# Nanobody substitutions at a helical site on a DUF3291 protein

A binder at this site had to cover a largely nonpolar stretch of helix while accommodating the charged and polar side chains around it and a neighboring patch of β-strand. The target was a DUF3291 domain-containing protein from an Acidobacteriota bacterium, and the binder was a 117-residue nanobody. All structures and outcomes here came from computational prediction, and none was measured in a laboratory.

Target sequence: MPKPNKWKFFKDADEAREYVVLLSYLPLKKFRTIPKFLRATSKIEKQLSESQGLIGYSLHAELLKKKFWTLSVWEDRKSLGAFVSHLPHRQTMIDLAYAMSQTKFTDWAVKGSDVPPDWDGAKRHMASE

Starting nanobody: QVQLQESGGGLVEAGGSLRLSCLGSGLTSSIYGVGWFRQAPGKEREFVASIFSDDGSTNYADSVKGRFTISRDNAKNTVYLQMSSLKPEDTAVYYCAGLLRSYQFVWGQGTQVTVSS

Predicted structure:
């Protein structure tokens, strides 16, 4: 069974503060687009590492199901918004639009004491929306 | 909700020009970017051009650079693809897709472009 990648942290969470979690779900239509998607993911990881306000992130690839997930924690919605609206992320979404089926993105608030969020809990949260 | 509808396709001779339109309706303020794509018979849908709403920046596939121009008219909620110097290889169904601020895509139904030699 494939497992999510180990969390990569850039800042410690303050247990008393509130943070924003984003879960993104990116299902691909065909196996042959996986190499292109993974190359794009490497560029997005570089962008993440340079993004102001990022607390940490974890990736989960379900390769046999062609399902790709990203779970990230941000200081606030402004920081999250800046990441998603900058290159290369926004152009990557357009470039790969043809290759993806129904995508879904969900964000919510968590206390710092709940960082990092649990993967199973995050997926349940997305499913209930 | 947001809907997109392409128009402007047709039959044109090689070397000719066409302008495609992608008309948005509904909550169009939720559209963050628009991309044009095309799909030739028996081939995968491929990226052609894109434009983003916040700064107007554009991007083009190498195969169309210098021949196609994407532009936007916010008053009409319409994105255009001006196609010039058309080649038979440009024959395809052309689709517009909107990237919403929610990271979901909305697709139009497509418009046929046929370039005869």
């Amino acid at each position: 069974m494939p497992k999510p990648n180990k969390w990569k942290f850039f800042k410690d969470a303050d247990e008393a503060r509130e943070y924003v979690v984003l879960l993104s779900y990116l299902p691909l239509k065909k196996f042959r687009t996986i190499p292109k998607f993974l190359r794009a993911t490497s560029k997005i990881e570089k962008q993440l590492s340079e993004s102001q306000g990022l607390i940490g992130y974890s990736l989960h690839a379900e390769l046999l199901k062609k399902k790709f997930w990203t779970l990230s924690v941000w200081e606030d919605r402004k920081s999250l918004g800046a990441f998603v609206s900058h290159l290369p992320h926004r152009q990557t979404m357009i470039d790969l639009a043809y290759a993806m089926s129904q995508t879904k993105f969900t964000d919510w608030a968590v206390k710092g004491s709940d960082v990092p969020p649990d993967w199973d809990g995050a997926k349940r949260h997305m499913a209930s929306e | 909700q947001v809907q997109l509808q392409e128009s402007g396709g047709g039959l044109v001779e090689a070397g000719g020009s066409l302008r495609l339109s992608c008309l948005g309706s509904g909550l169009t303020s939720s559209i963050y970017g628009v991309g044009w794509f095309r799909q030739a018979p028996g081939k995968e849908r491929e990226f052609v051009a894109s434009i983003f709403s916040d700064d107007g920046s554009t991007n083009y596939a190498d195969s169309v650079k210098g021949r196609f121009t994407i532009s936007r008219d916010n008053a009409k909620n319409t994105v255009y693809l001006q196609m010039s110097s058309l080649k038979p290889e440009d024959t395809a169904v052309y689709y517009c897709a909107g990237l919403l601020r929610s990271y979901q895509f909305v697709w139009g139904q497509g418009t046929q472009v046929t370039v005869s030699s």

Numbering runs sequentially along each chain and follows no antibody scheme. Each candidate was made from, and compared with, the best design so far.

## CDR contacts along the target helix

The first candidate carried Phe105Leu, at a CDR3 residue that packed against target Met93, Ala97 and Met100. Predicted affinity fell. Leucine kept only Ala97, and nanobody Tyr103 lost its backbone hydrogen bond to target Thr103. The smaller side chain probably could not span the surface the ring had covered.

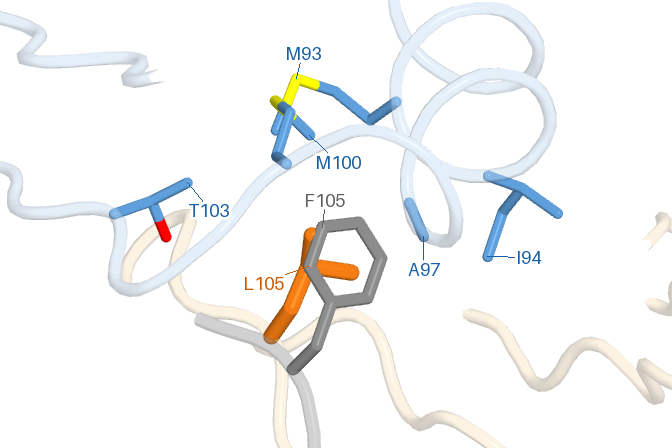
Phe105Leu is shown near target Met93, Ala97 and Met100, with the old side chain gray, the new one orange and target residues blue. Here and below, any dashes link polar atoms that lie close in one sampled model; only those that persist from model to model count as bonds in the text.

Ser50Arg and Asp54Tyr replaced, in CDR2, a hydrogen bond to target Gln91 and a salt bridge to target Arg90. The candidate scored far below the starting design. It had no reliable pose, possibly because both side chains grew while the loop became more positive beside a target arginine.

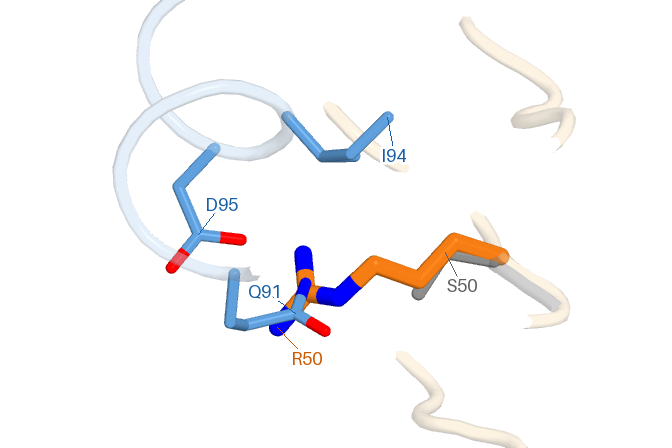
Ser50Arg is shown near target Gln91, Ile94 and Asp95, with the variant laid onto the earlier pose.

Gly35Ala, at a CDR1 residue that grazed target Ile94, was combined with Phe105Leu. Predicted binding was greatly reduced. The nanobody could not be placed with confidence. Since Phe105Leu alone had cost less, the added methyl at position 35 probably contributed, perhaps through crowding.

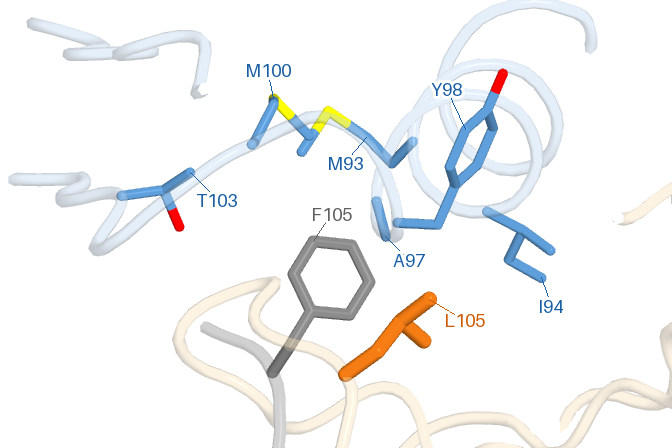
Phe105Leu is shown with target Met93, Ile94, Ala97 and Met100.

Phe52Tyr and Ser57Ala altered a ring lying against target Arg90, Gln91 and Ile94 and a serine hydrogen-bonded to Arg90. The pair was predicted to be deleterious. Tyrosine kept the packing and added hydrogen bonds to Gln91 and the Arg90 backbone, whereas alanine only brushed Arg90. The new bonds may not have compensated for the lost one.

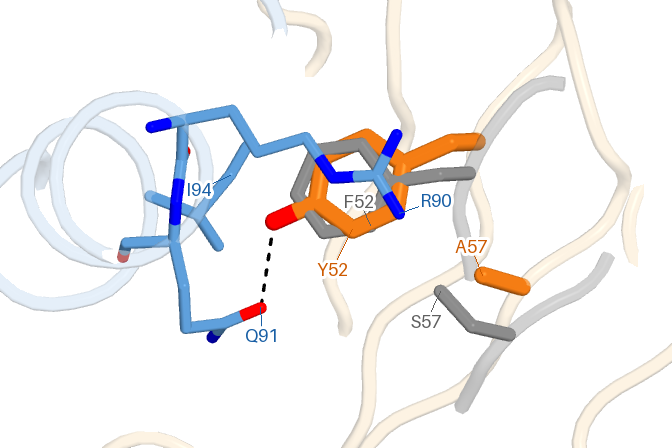
Phe52Tyr and Ser57Ala are shown beside target Arg90, Gln91 and Ile94.

## The center and margins of the interface

Asp54Gly removed the aspartate paired with target Arg90, while Tyr103Gly removed a CDR3 ring resting on target Val84, His89 and Phe105. The modelled interface deteriorated. The pose was uncertain, and the loss could not be assigned to either substitution.

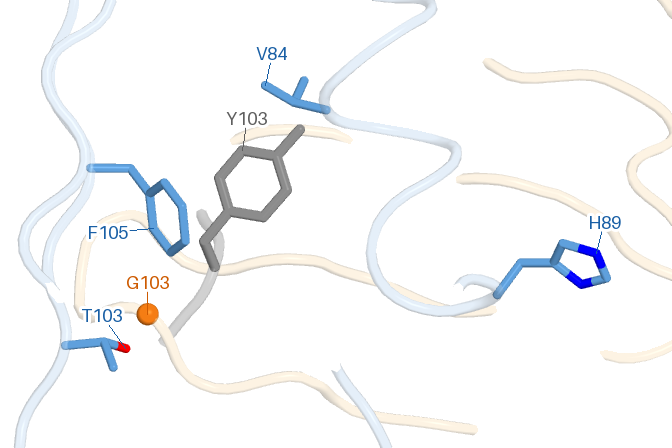
Tyr103Gly is shown near target Val84, His89, Thr103 and Phe105.

Gly35His and Ser102Lys enlarged residues that made marginal contact with target Ile94 and Phe105, respectively. Predicted affinity fell sharply. No dependable pose emerged. Limited room at position 35 would fit both this result and that of Gly35Ala, although the new charge at 102 could also have mattered.

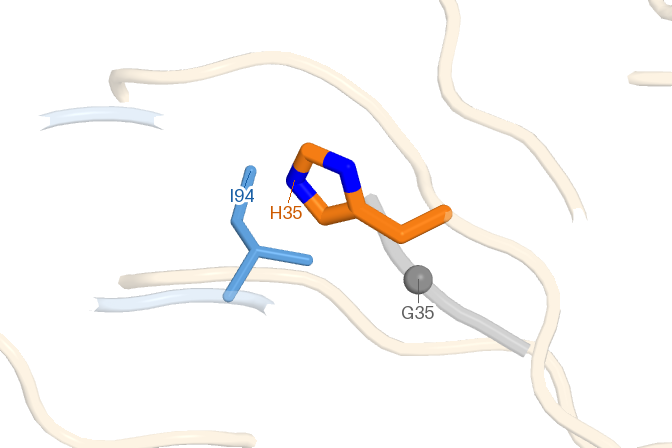
Gly35His is shown next to target Ile94.

Ser57Ala was next paired with Leu99Asn, affecting the serine bonded to target Arg90 and a CDR3 leucine packed against target Met93 and Ile94. This candidate scored far below the starting design. Its placement was unreliable. An earlier candidate with Ser57Ala had retained a pose, which suggested that the polar amide at 99 suited its nonpolar surroundings poorly.

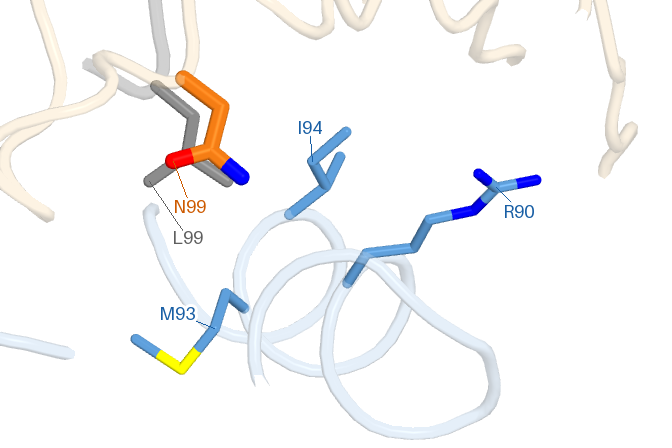
Leu99Asn is shown with target Arg90, Met93 and Ile94.

Asn59His and Phe105Met changed a CDR2 contact with target Gln91 and the ring covering target Met93, Ala97 and Met100. Together they were predicted to be strongly deleterious. The prediction left the pose unresolved. Loss of the ring was a plausible contributor, but the histidine's role was unknown.

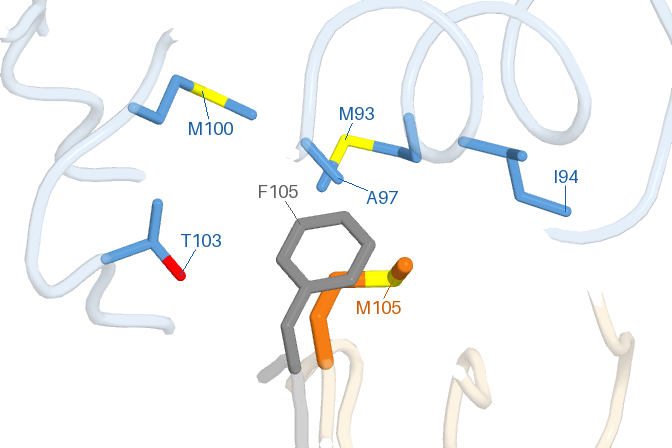
Phe105Met is shown near target Met93, Ala97 and Met100.

Ser102Leu alone replaced the serine that lightly touched target Phe105. Predicted binding was reduced. Leucine packed against target Leu22 and Phe105, and nanobody Tyr103 gained a hydrogen bond to target His89, but nanobody Tyr32 lost one to target Arg90. The extra bulk may have disturbed the fit elsewhere.

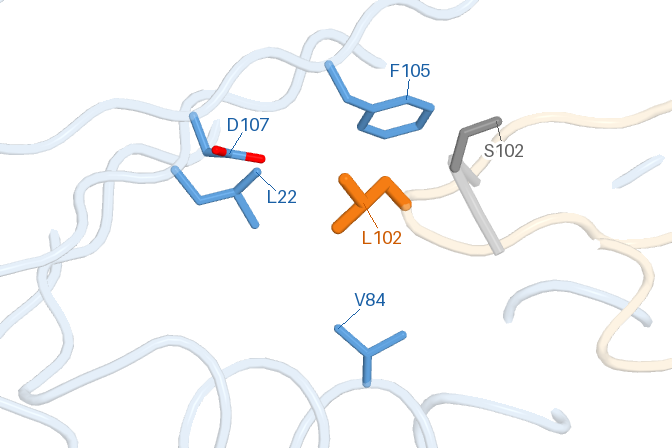
Ser102Leu is shown among target Leu22, Val84, Phe105 and Asp107.

Phe52Gln put an amide in place of the ring against target Arg90, Gln91 and Ile94. The modelled interface deteriorated. Glutamine hydrogen-bonded to Arg90 and packed against Leu87 and Gln91, but no longer against Ile94. Nanobody Phe47 and Ser50 gained contacts, while Tyr32 lost hydrogen bonds and Phe37 lost its packing on target Ile94. The ring had probably helped seat the nanobody on the helix.

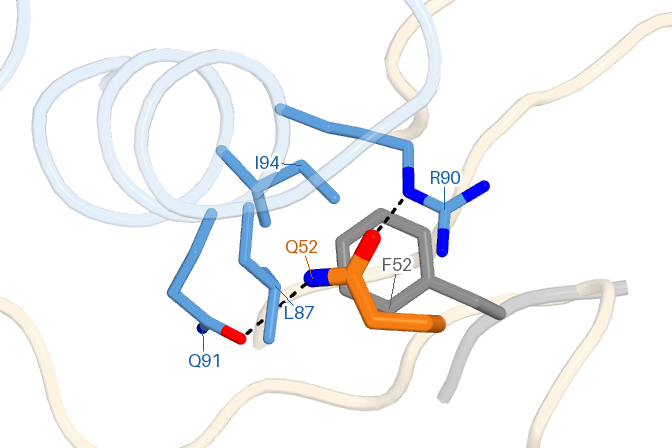
Phe52Gln is shown with target Leu87, Arg90, Gln91 and Ile94.

Ser57Trp, replacing the serine bonded to target Arg90, accompanied Phe105Leu over the target's methionine-rich patch. Predicted affinity fell. Tryptophan reached target Leu87, but nanobody Asp54 lost its salt bridge, and leucine again retained only target Ala97. The new packing apparently did not offset these losses.

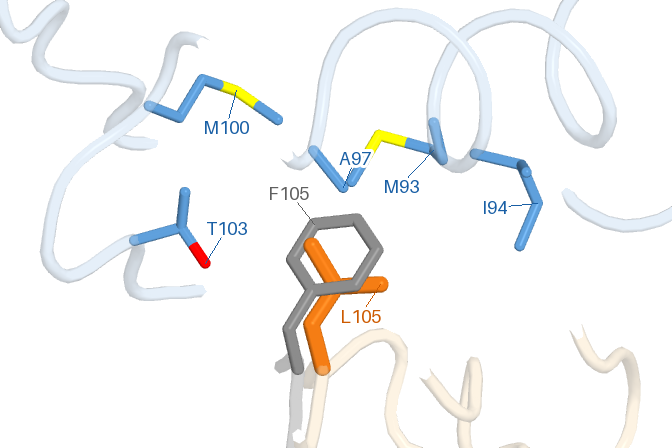
Phe105Leu is shown beside target Met93, Ala97, Met100 and Thr103.

## CDR3 between helix and strand

Tyr103Gly and Gln104Gly removed the ring on target Val84, His89 and Phe105 and a glutamine that skimmed target Thr103. The candidate scored above the starting design and became the best design so far. The glycines made only faint contact with the target. Nanobody Tyr32 gave up hydrogen bonds to target Ser85 and Arg90 but gained packing and a backbone hydrogen bond at Val84. A slimmer, more flexible loop may have let the nanobody settle differently, although Tyr103Gly had not helped when paired with Asp54Gly.

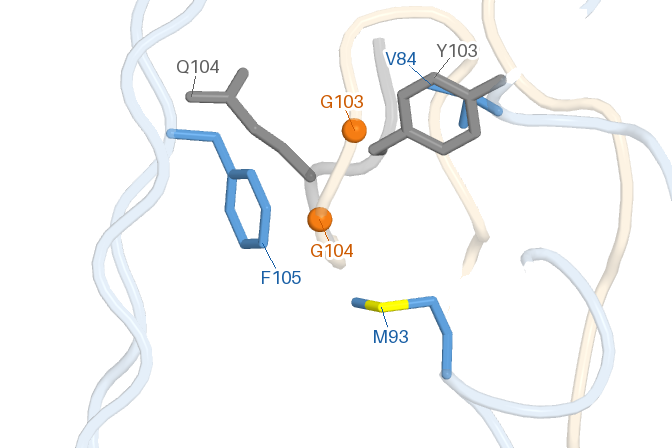
Tyr103Gly and Gln104Gly are shown near target Val84, Met93 and Phe105, with the old binder laid onto the new pose.

On this double-glycine background, Leu99Met changed a residue that now packed only against target Ile94. Predicted binding was improved, and the methionine was carried forward. It kept the same partner, while nanobody Trp107 lost contact with target Ala97, so the contacts did not explain the gain. A flexible, still nonpolar chain may simply have fitted better.

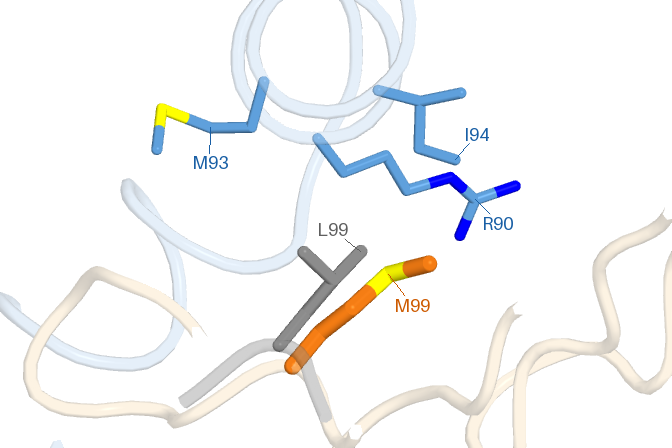
Leu99Met is shown with target Arg90, Met93 and Ile94.

Gly103Ala and Phe105Ile altered the glycine near target Val84 and Phe105 and the ring now on target Met93 and Ala97. The candidate scored below the best design so far. Alanine packed against target Leu22, Val84 and Phe105, and framework contacts were gained, but isoleucine held only Met93. Ring loss at nanobody position 105 was again a plausible cause.

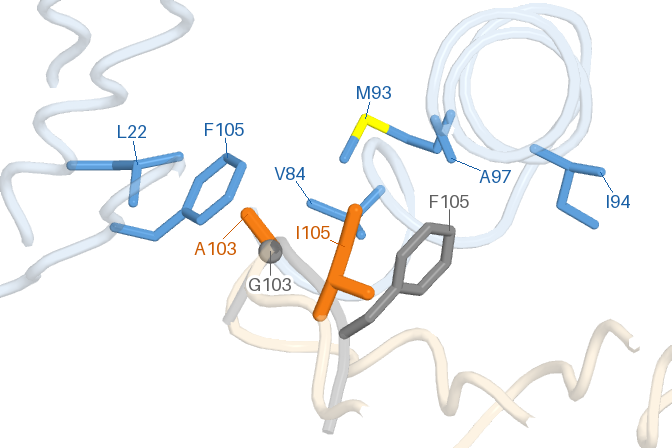
Gly103Ala and Phe105Ile are shown among target Leu22, Val84, Met93, Ala97 and Phe105.

## Target Arg90 and the neighboring surfaces

Tyr32Asn and Asp55Glu changed a CDR1 ring packed against target Val84, Ser85 and Arg90 and a CDR2 salt bridge to Arg90. The modelled interface deteriorated markedly. The pose shifted, and asparagine scarcely reached the ring's former partners. Glutamate kept the salt bridge, making the lost aromatic packing the likelier cause.

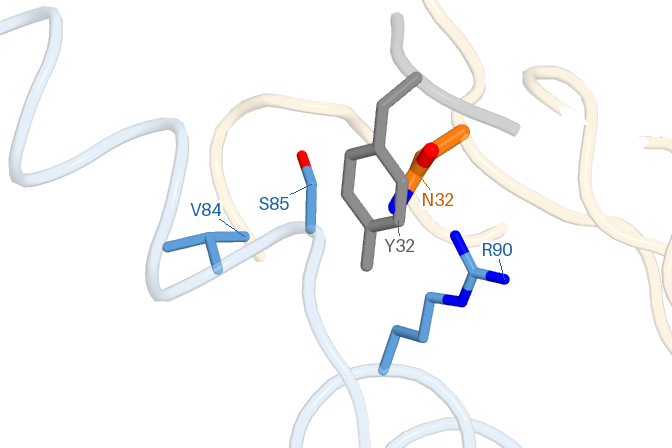
Tyr32Asn is shown near target Val84, Ser85 and Arg90.

Phe52Leu and Gly103Lys replaced the ring on target Arg90 and Ile94 and the glycine beside target Val84 and Phe105. Predicted affinity dropped steeply. No credible pose was found. Either the missing ring or a long, charged chain near nonpolar residues could have been responsible.

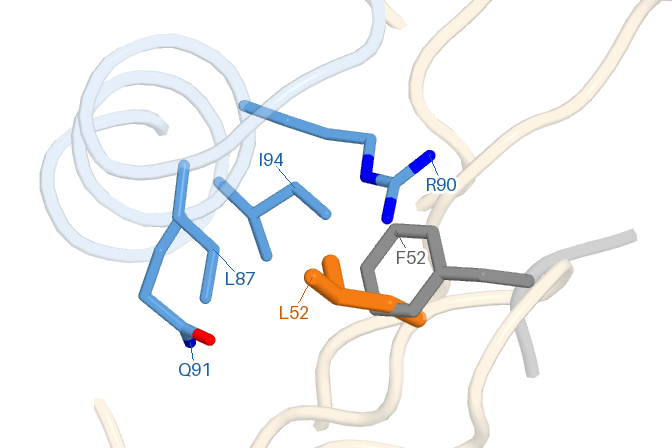
Phe52Leu is shown with target Leu87, Arg90, Gln91 and Ile94.

Phe52Tyr, at the same ring, was combined with Ser102Thr, whose serine lay at the edge of contact with target Leu22, Phe105 and Asp107. The pair was predicted to be beneficial and was retained. Tyrosine packed against Arg90 and threonine against Asp107. Nanobody Phe105 gained target Ile94, while Asp55 and Ser57 lost their polar links to target Arg90. Improved packing may have outweighed those losses, but neither substitution was tested alone.

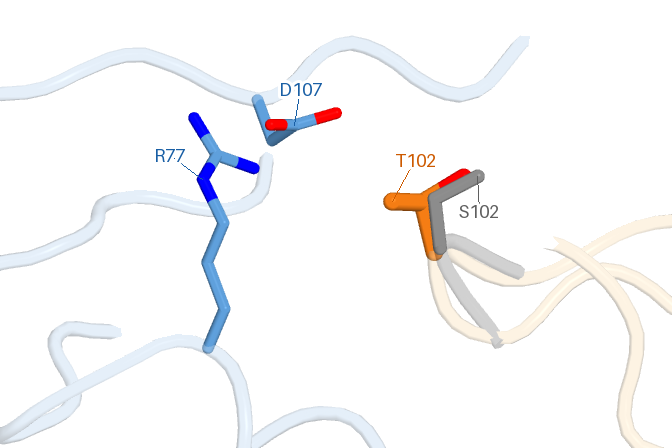
Ser102Thr is shown near target Arg77 and Asp107.

Tyr52Ile and Arg101Thr removed the ring on target Arg90 and a CDR3 arginine that brushed target Leu80, Gly81 and Val84. This candidate scored far below the best design so far. Its pose could not be established. The result was consistent with a preference for a ring at 52, though the threonine could have contributed.

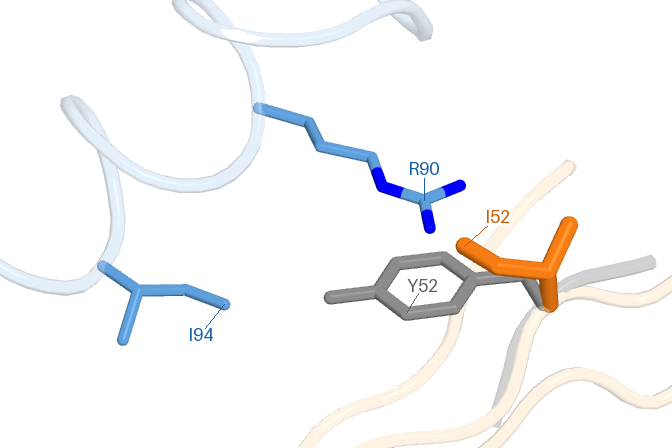
Tyr52Ile is shown beside target Arg90 and Ile94, with the variant laid onto the earlier pose.

## The complete interface

The best design overall carried Phe52Tyr, Leu99Met, Ser102Thr, Tyr103Gly and Gln104Gly. It scored far above the starting design, and its interface was predicted with confidence.

Final nanobody: QVQLQESGGGLVEAGGSLRLSCLGSGLTSSIYGVGWFRQAPGKEREFVASIYSDDGSTNYADSVKGRFTISRDNAKNTVYLQMSSLKPEDTAVYYCAGMLRTGGFVWGQGTQVTVSS

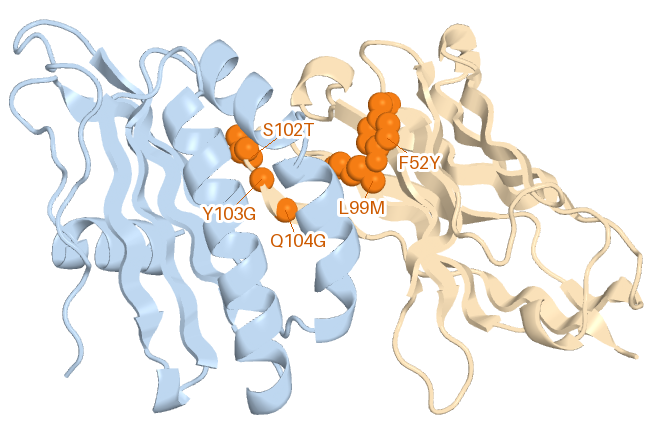
The final complex is shown with the target pale blue, the nanobody pale orange and the side chains that differ from the start as orange spheres.

The predictions favored nonpolar coverage of target Met93, Ile94 and Ala97, supplied by nanobody Phe37, Phe47, Met99 and Phe105. They also favored aromatic rings at nanobody positions 32 and 52, packed against target Arg90, with Tyr32 extending to Val84 and Ser85. At the margins, nanobody Glu44 formed a salt bridge with target Lys29, Asn59 hydrogen-bonded to target Gln91, and Thr102 rested on target Asp107.

Within the nanobody, the predictions preferred a compact CDR3, with a small residue at 102 and paired glycines at 103 and 104. They argued against removing the rings at 32, 52 or 105, enlarging Gly35, placing a polar residue at 99 or adding lysine at 102 or 103, although most of that evidence came from paired substitutions. Added contacts alone were a poor guide to predicted affinity.